A tryptophan in a loop of the target, a STAS/SEC14 domain-containing protein from Alphaproteobacteria, sits beside a largely hydrophobic helical surface. A 63-residue minibinder is modelled against this site.

Target sequence: MISVETTSNNSILIITPQGPLERQDFETIGKEFDQAIVSSGKVTGLMIKMKSFPGWENFEAIATHLSFVAGHHRLIERIAVATDNSFLKLVPGLASYFVHPKIQVFDLSETEQAISWLETGVR

Starting binder: MKSIKEKVKEFLETMKKYAEGRSEKAVEIIEFLEKRVEEGEDDENTLGFFALHAMMAVAHALQ

Predicted structure:
């Protein structure tokens, strides 16, 4: 279960996981992403706000998550993870080793800093 | 010189060894990812995200 918001210029999607992720959640994210492209011409970045990662409900959710990534990774330049989870703070180093999108971790209190970085690439 | 696929396979194995004895669910998720890698995914960024998904599974198990 998730909620999805966009910034006022529709250039950044803000995703807040609210419980274990399901196939339907990734379909919703995909629709919001595609709609933002239609409305504003681009998605500058994604922010994921989560105190902790709630996991996936089942393997179908994992497969749908991977399908979303496969279809969208070239369209995503930057991903901000706003979290207090200390294990997830290791993600930027892992991302720089494995994936094209730049990934940065911010504290939950740093939402404005995260949005600024998503827009500018400067931290 | 290792390919991204080889690097991802090694990372998945490392995460699986860490998850063994800690979370059967994380091990199952990592094995699912290993199977998807072996089934012929060739896009380097998609493969890299498999490594991130394995890390997310371990992160969930440690919470």
């Amino acid at each position: 279960m998730i909620s999805v918001e966009t910034t006022s210029n529709n250039s950044i999607l803000i995703i807040t996981p609210q419980g274990p992720l399901e196939r339907q959640d990734f379909e919703t994210i995909g629709k919001e992403f595609d709609q933002a492209i239609v409305s504003s011409g681009k998605v500058t970045g994604l922010m994921i706000k989560m105190k902790s990662f709630p996991g996936w409900e089942n393997f179908e959710a994992i497969a749908t998550h991977l399908s979303f990534v496969a279809g969208h990774h070239r369209l995503i330049e930057r991903i901000a993870v706003a979290t207090d989870n200390s294990f997830l703070k290791l993600v930027p180093g892992l991302a720089s080793y494995f994936v094209h999108p730049k990934i940065q971790v911010f504290d939950l209190s740093e939402t404005e800093q995260a949005i600024s970085w998503l827009e500018t690439g400067v931290r | 010189m290792k390919s991204i696929k080889e690097k991802v396979k090694e990372f998945l194995e490392t995460m699986k060894k860490y998850a063994e004895g800690r979370s059967e669910k994380a091990v199952e998720i990592i094995e699912f990812l290993e199977k998807r890698v072996e089934e012929g995914e060739d896009d380097e960024n998609t493969l890299g995200f498999f490594a991130l998904h394995a890390m997310m599974a371990v992160a969930h198990a440690l919470q």

The binder's third helix supplies most of the interface, reaching from target His73 at one end, past Trp56, to Phe53 and Phe87 at the other. Its first helix meets target Phe98, and its second meets target Phe59 and Ile62. All structures and outcomes here come from computation, not from measurement. Each round alters the current lead, the best design so far, and its substitutions carry forward only if they improve on it.

Problem: In round 1, what does F50I do in the binder's third helix?

Solution: The modelled interaction gets much stronger, and this design becomes the current lead. Both side chains rest against target Leu66, which gains binder Arg36 as a neighbour while Leu33 recedes. Binder Asp43 loses its hydrogen bond to target His73. The smaller isoleucine may fit better, but the contacts hardly explain so large a gain.

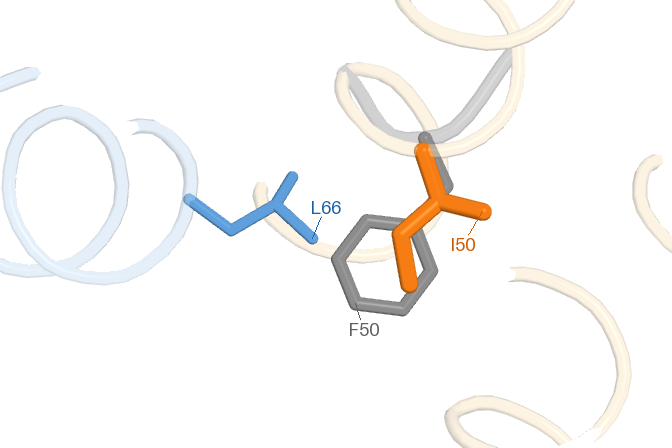
F50I beside target Leu66, with the old side chain gray, the new one orange and the target blue. The close-ups each come from a single predicted structure, whose polar contacts are dashed; the text follows the consensus of the predictions, so the two can differ.

Problem: How does the binder fare with L33N/R36G/A51V, spanning its second and third helices?

Solution: The predicted interaction is far weaker. In the lead, binder Leu33 and Arg36 lie by target Leu66, and binder Ala51 meets target Phe98. The variant cannot be placed reliably, so lost hydrophobic surface, a helix loosened by glycine and crowding by valine are only possibilities.

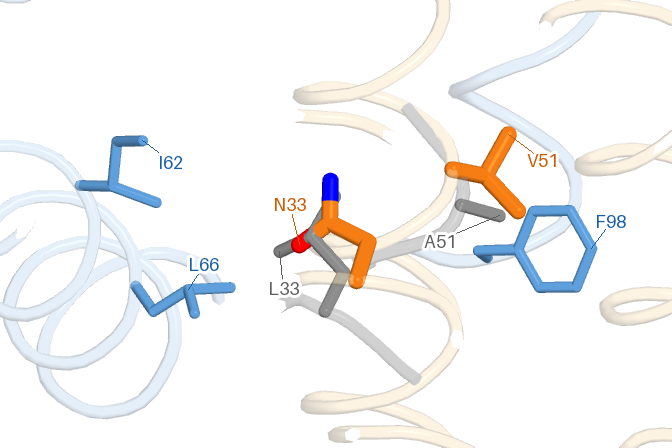
A51V and L33N with target Ile62, Leu66 and Phe98.

Problem: What follows from R36L/A57R/A59E in the same helices?

Solution: The modelled interaction weakens sharply. Beforehand, binder Arg36 contacts target Leu66, binder Ala57 grazes target Trp56, and binder Ala59 meets target Phe87 and Leu88. Large charged groups may suit these nonpolar surroundings poorly, but there is no dependable structure of the new complex to check.

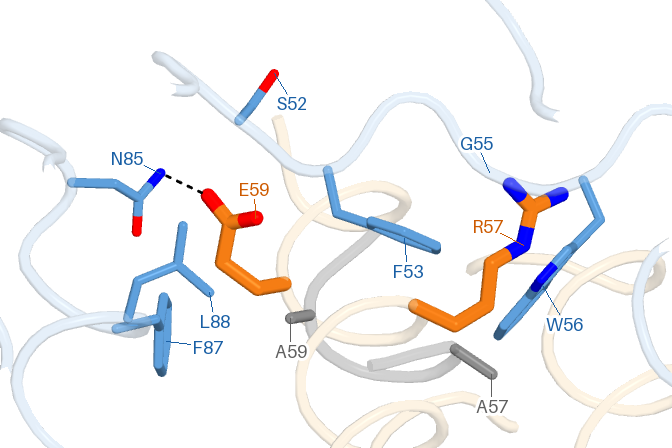
A59E and A57R with target residues including Trp56, Phe87 and Leu88.

Problem: Round 4 makes N45D/F49G/H60Q along the third helix. What happens?

Solution: The modelled interaction gets stronger, and all three substitutions are kept. Binder Asn45 touched target His73, Val99 and His100, whereas Asp45 hydrogen-bonds to His73 and forms a salt bridge with Arg74. Binder Gly49 lacks the ring that lay against target Val69, Val99 and Pro101. At binder position 60, the hydrogen bond to the target backbone moves from Phe53 to Pro54. Other contacts shift too, suggesting that the helix settles differently, but this round cannot apportion credit.

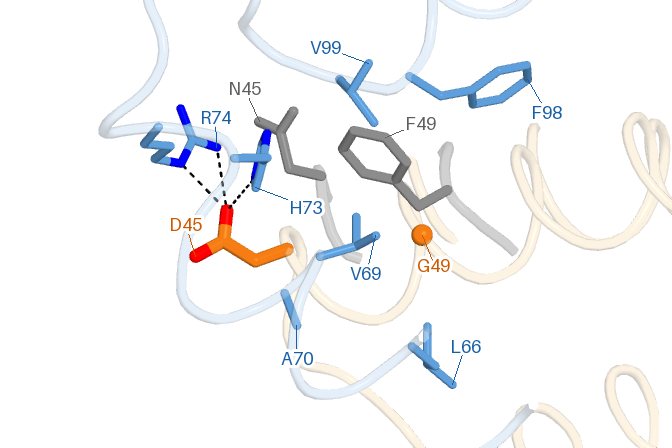
N45D and F49G with target residues including Val69, His73, Arg74 and Val99.

Problem: Does F32Y/M55I/A59L change the prediction?

Solution: The modelled interaction stays about the same, so the lead stands. Binder Tyr32 keeps the second helix's contacts with target Phe59 and Ile62. Binder Ile55 loses methionine's reach to target Val91 and Ala95, while binder Leu59 meets target Phe87 more fully than alanine did. Gains and losses may cancel.

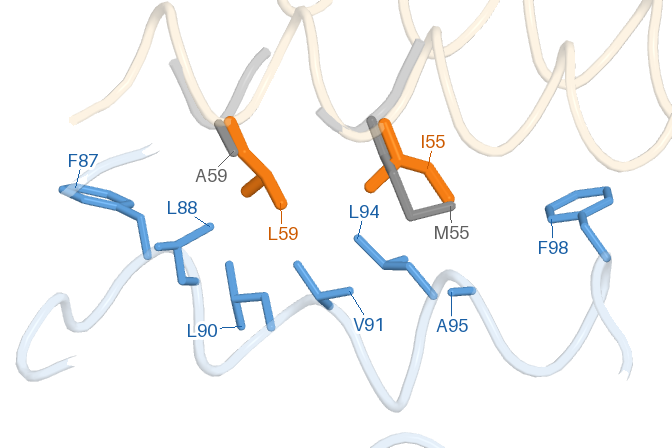
M55I and A59L with target residues including Phe87, Val91, Leu94 and Phe98.

Problem: What does D45E do near the start of the third helix?

Solution: It makes the modelled interaction much weaker. Binder Glu45 retains the hydrogen bond to target His73 and the salt bridge with Arg74, but target Leu66 loses its contact with binder Thr46 and its backbone hydrogen bond with binder His53. Accommodating the extra methylene may displace the helix.

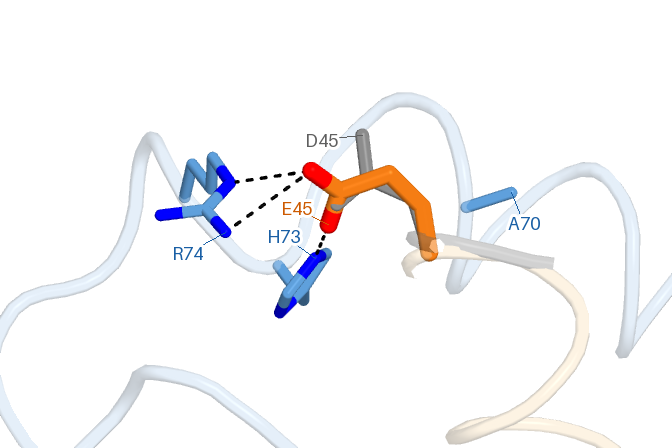
D45E with target Ala70, His73 and Arg74.

Problem: And D45N, at the same position?

Solution: Predicted strength is essentially unchanged, and the lead keeps Asp45. Asparagine gives up the salt bridge but hydrogen-bonds to target His73 and Arg74. Since it matches aspartate in size, length seems to matter more here than charge.

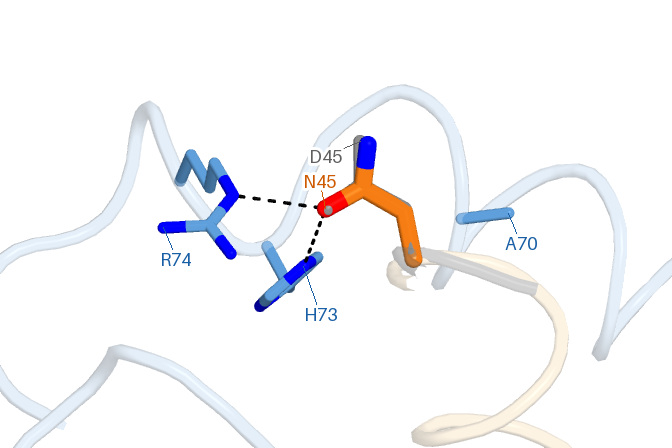
D45N with target Ala70, His73 and Arg74.

Problem: Round 8 makes A59E alone, late in the third helix. What results?

Solution: A far weaker modelled interaction. Binder Ala59 only brushes target Phe87, Leu88 and Val91. Glutamate adds hydrogen bonds to target Asn85 and the Phe53 backbone, yet puts a charge against Phe87 and Leu88. Stripping water from that carboxylate probably costs more than the bonds repay.

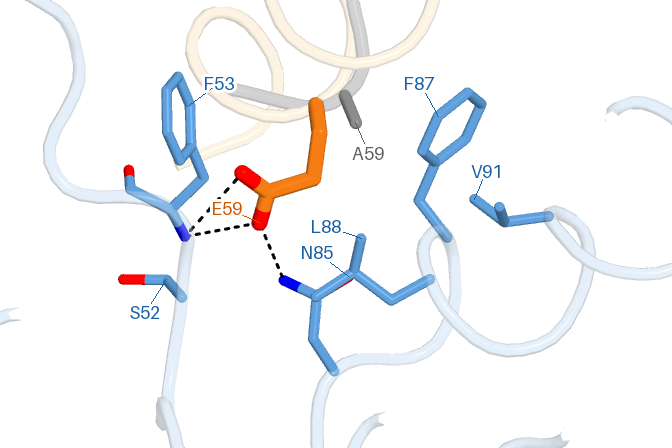
A59E with target residues including Phe53, Asn85, Phe87 and Leu88.

Problem: How does G49D, a helical turn from binder Asp45, affect the lead?

Solution: The computed interaction weakens greatly. Glycine scarcely reaches target Leu66 and Val69, whereas aspartate presses on Val69, and binder Asp45 loses packing against target Ala70 and Arg74. A charged group facing this nonpolar patch may wedge the helices apart.

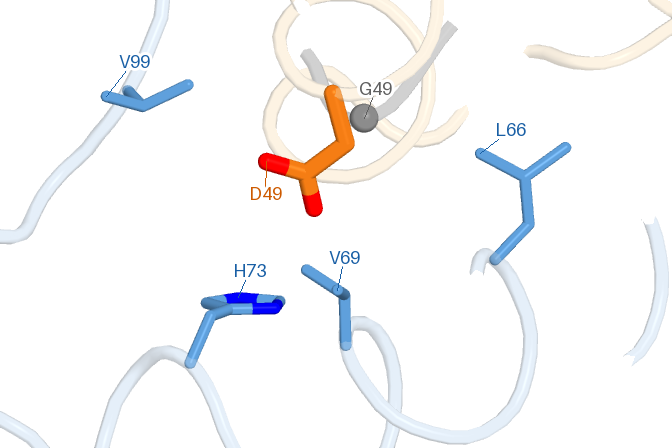
G49D with target Leu66, Val69, His73 and Val99.

Problem: What is the effect of M55L, midway along the third helix?

Solution: The modelled interaction strengthens, giving a new lead. Binder Leu55 keeps methionine's contacts with target Val91, Leu94 and Ala95 and drops Phe98. No added contact explains the gain; perhaps the less flexible leucine gives up less freedom on entering this hydrophobic patch.

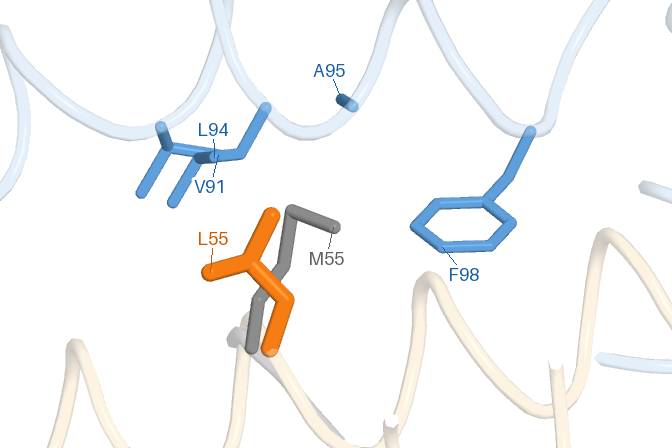
M55L with target Val91, Leu94, Ala95 and Phe98.

Problem: What about A57R alone, two residues further on?

Solution: The predicted interaction gets much weaker. Arginine lies against target Trp56, which alanine only skimmed. Binder Ile29 shifts from target Trp56 to Phe59, and binder Phe32 loses target Ile62. The long, charged side chain appears to disturb the second helix's packing.

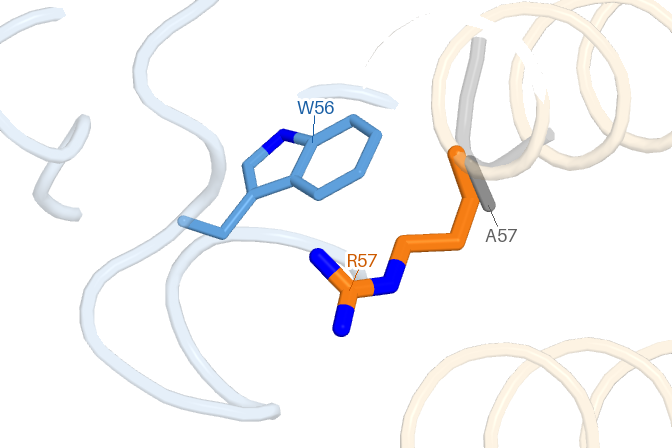
A57R with target Trp56.

Problem: Round 12 combines E44K/G49A/Q63E. How does it compare?

Solution: The modelled interaction is weaker. Binder Lys44 replaces a negative charge with a positive one near target Arg74. Binder Ala49 meets target Leu66 and Val69 more closely than glycine. Binder Glu63 hydrogen-bonds to target Ser52 but loses glutamine's bond to the target Phe53 backbone. Repulsion, crowding or the lost bond could each contribute.

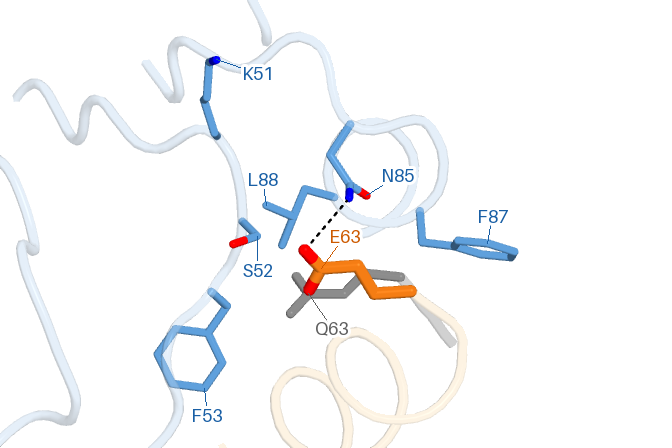
Q63E with target residues including Lys51, Ser52 and Phe53.

Problem: How does the third helix respond to A51F?

Solution: The computed interaction becomes far weaker. Alanine contacts target Phe98, and the new ring reaches target Leu94 and Ala95 as well. However, binder Phe11 loses its own contact with target Phe98, suggesting that the ring intrudes on existing packing.

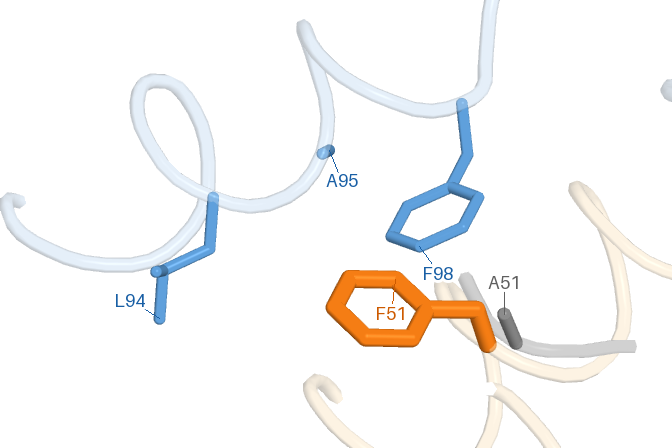
A51F with target Leu94, Ala95 and Phe98.

Problem: What does Q63L do at the binder's C-terminus?

Solution: It greatly weakens the modelled interaction. Glutamine lies against target Ser52 and Phe53 and hydrogen-bonds to the Phe53 backbone. Leucine's side chain cannot make that bond and moves to target Asn85 and Leu88, probably leaving this end less well anchored.

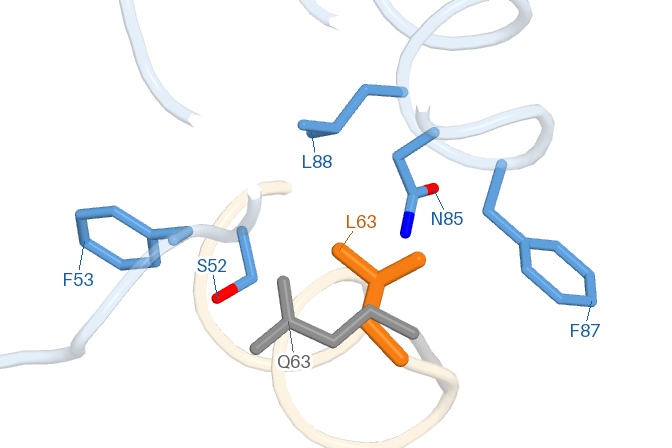
Q63L with target Ser52, Phe53, Asn85, Phe87 and Leu88.

Problem: What comes of V8W/H53L/Q60L, in the first and third helices?

Solution: The modelled interaction holds roughly level, and the lead is unchanged. Binder Trp8, like valine, touches target Phe98. Binder Leu53 loses histidine's hydrogen bonds to target His65 and Leu66 but still contacts both and adds Ile62. Binder Leu60 stays by target Phe53 without the bond to Pro54. Hydrophobic contact, or a new salt bridge from binder Glu44 to target Arg74, may compensate.

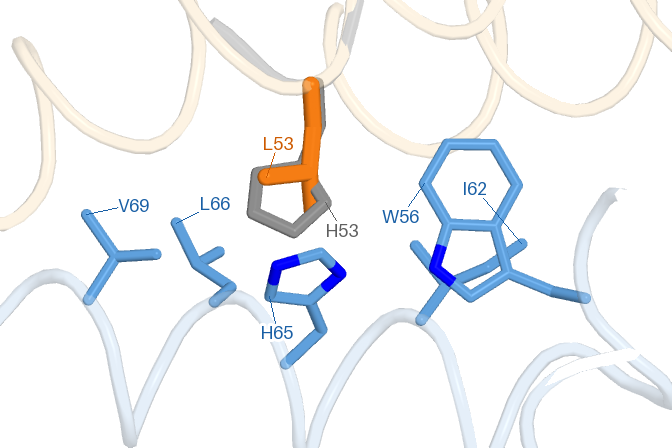
H53L with target Trp56, Ile62, His65, Leu66 and Val69.

Problem: Where does D45N/H53M/Q60A leave the design?

Solution: Its predicted interaction is about as strong as the lead's, so nothing carries forward. Binder Asn45 hydrogen-bonds to target His73 and Arg74, while binder Glu44 takes over the salt bridge. Binder Met53 lies against target Ile62, His65 and Leu66, and binder Ala60 against target Phe53. The former hydrogen bonds at these two positions again seem replaceable.

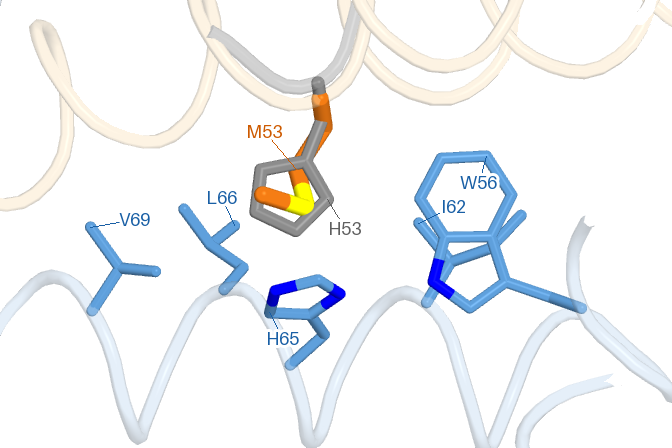
H53M with target Trp56, Ile62, His65, Leu66 and Val69.

Problem: What happens when Q60H restores a starting residue?

Solution: The modelled interaction hardly changes, and the lead keeps Gln60. Histidine spreads across target Phe53, Pro54 and Gly55 without glutamine's backbone hydrogen bond, apparently an even trade. Together with round 7, this hints that F49G matters in round 4, although it is never tested alone.

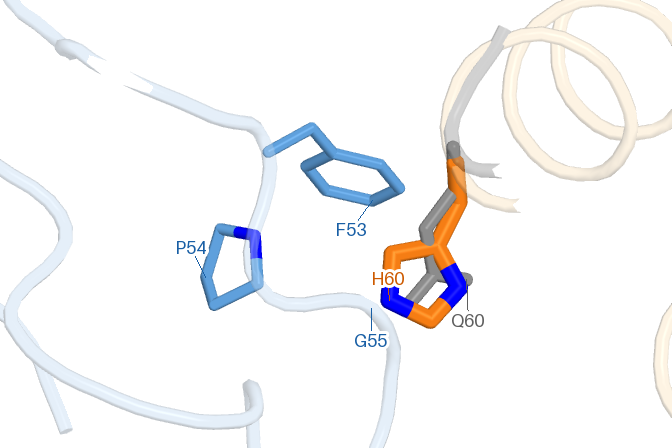
Q60H with target Phe53, Pro54 and Gly55.

Problem: How does D45Q fare?

Solution: The modelled interaction gets far weaker. Binder Gln45 still touches target Ala70 and hydrogen-bonds to His73 and Arg74, without a salt bridge. Neutral asparagine is tolerated and charged glutamate is not, so extra length is the likelier cause.

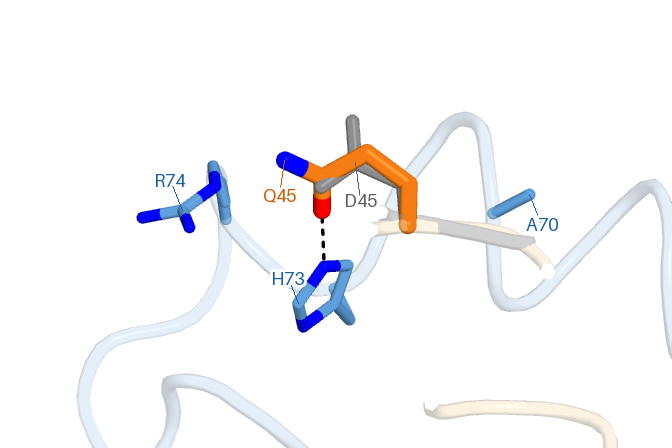
D45Q with target Ala70, His73 and Arg74.

The best design overall comes from round 10 and carries N45D/F49G/F50I/M55L/H60Q. Its interface is confidently predicted, and its modelled interaction is much stronger than the starting binder's.

Final binder: MKSIKEKVKEFLETMKKYAEGRSEKAVEIIEFLEKRVEEGEDDEDTLGGIALHALMAVAQALQ

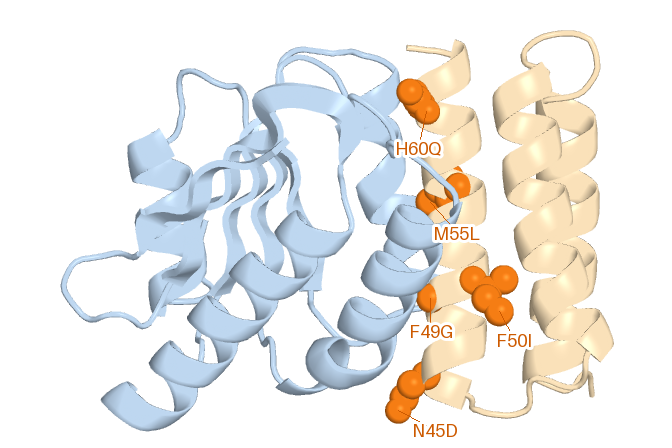
The final complex, with the target pale blue, the binder pale orange and side chains that differ from the start as orange spheres.

Against this target, the predictions favor a helix with a hydrophobic middle and polar ends. The clearest gains come from branched aliphatic side chains: binder Ile50 against target Leu66, and binder Leu55 against target Val91, Leu94 and Ala95. On the flanks, binder Val8 and Phe11 cover target Phe98, while binder Ile29 and Phe32 cover target Trp56, Phe59 and Ile62.

At the ends, they favor a short aspartate or asparagine at binder position 45, facing target His73 and Arg74, and glutamine at binder position 63, bonded to the target Phe53 backbone. Binder positions 53 and 60 are more permissive, accepting nonpolar residues in the combinations tried.

Between these contacts, the predictions favor keeping binder Gly49, Ala51, Ala57 and Ala59 small, although leucine at 59 is tolerated alongside other substitutions. They disfavor acids at binder positions 49 and 59, phenylalanine at 51, arginine at 57, leucine at 63 and longer side chains at 45, even where these make new contacts.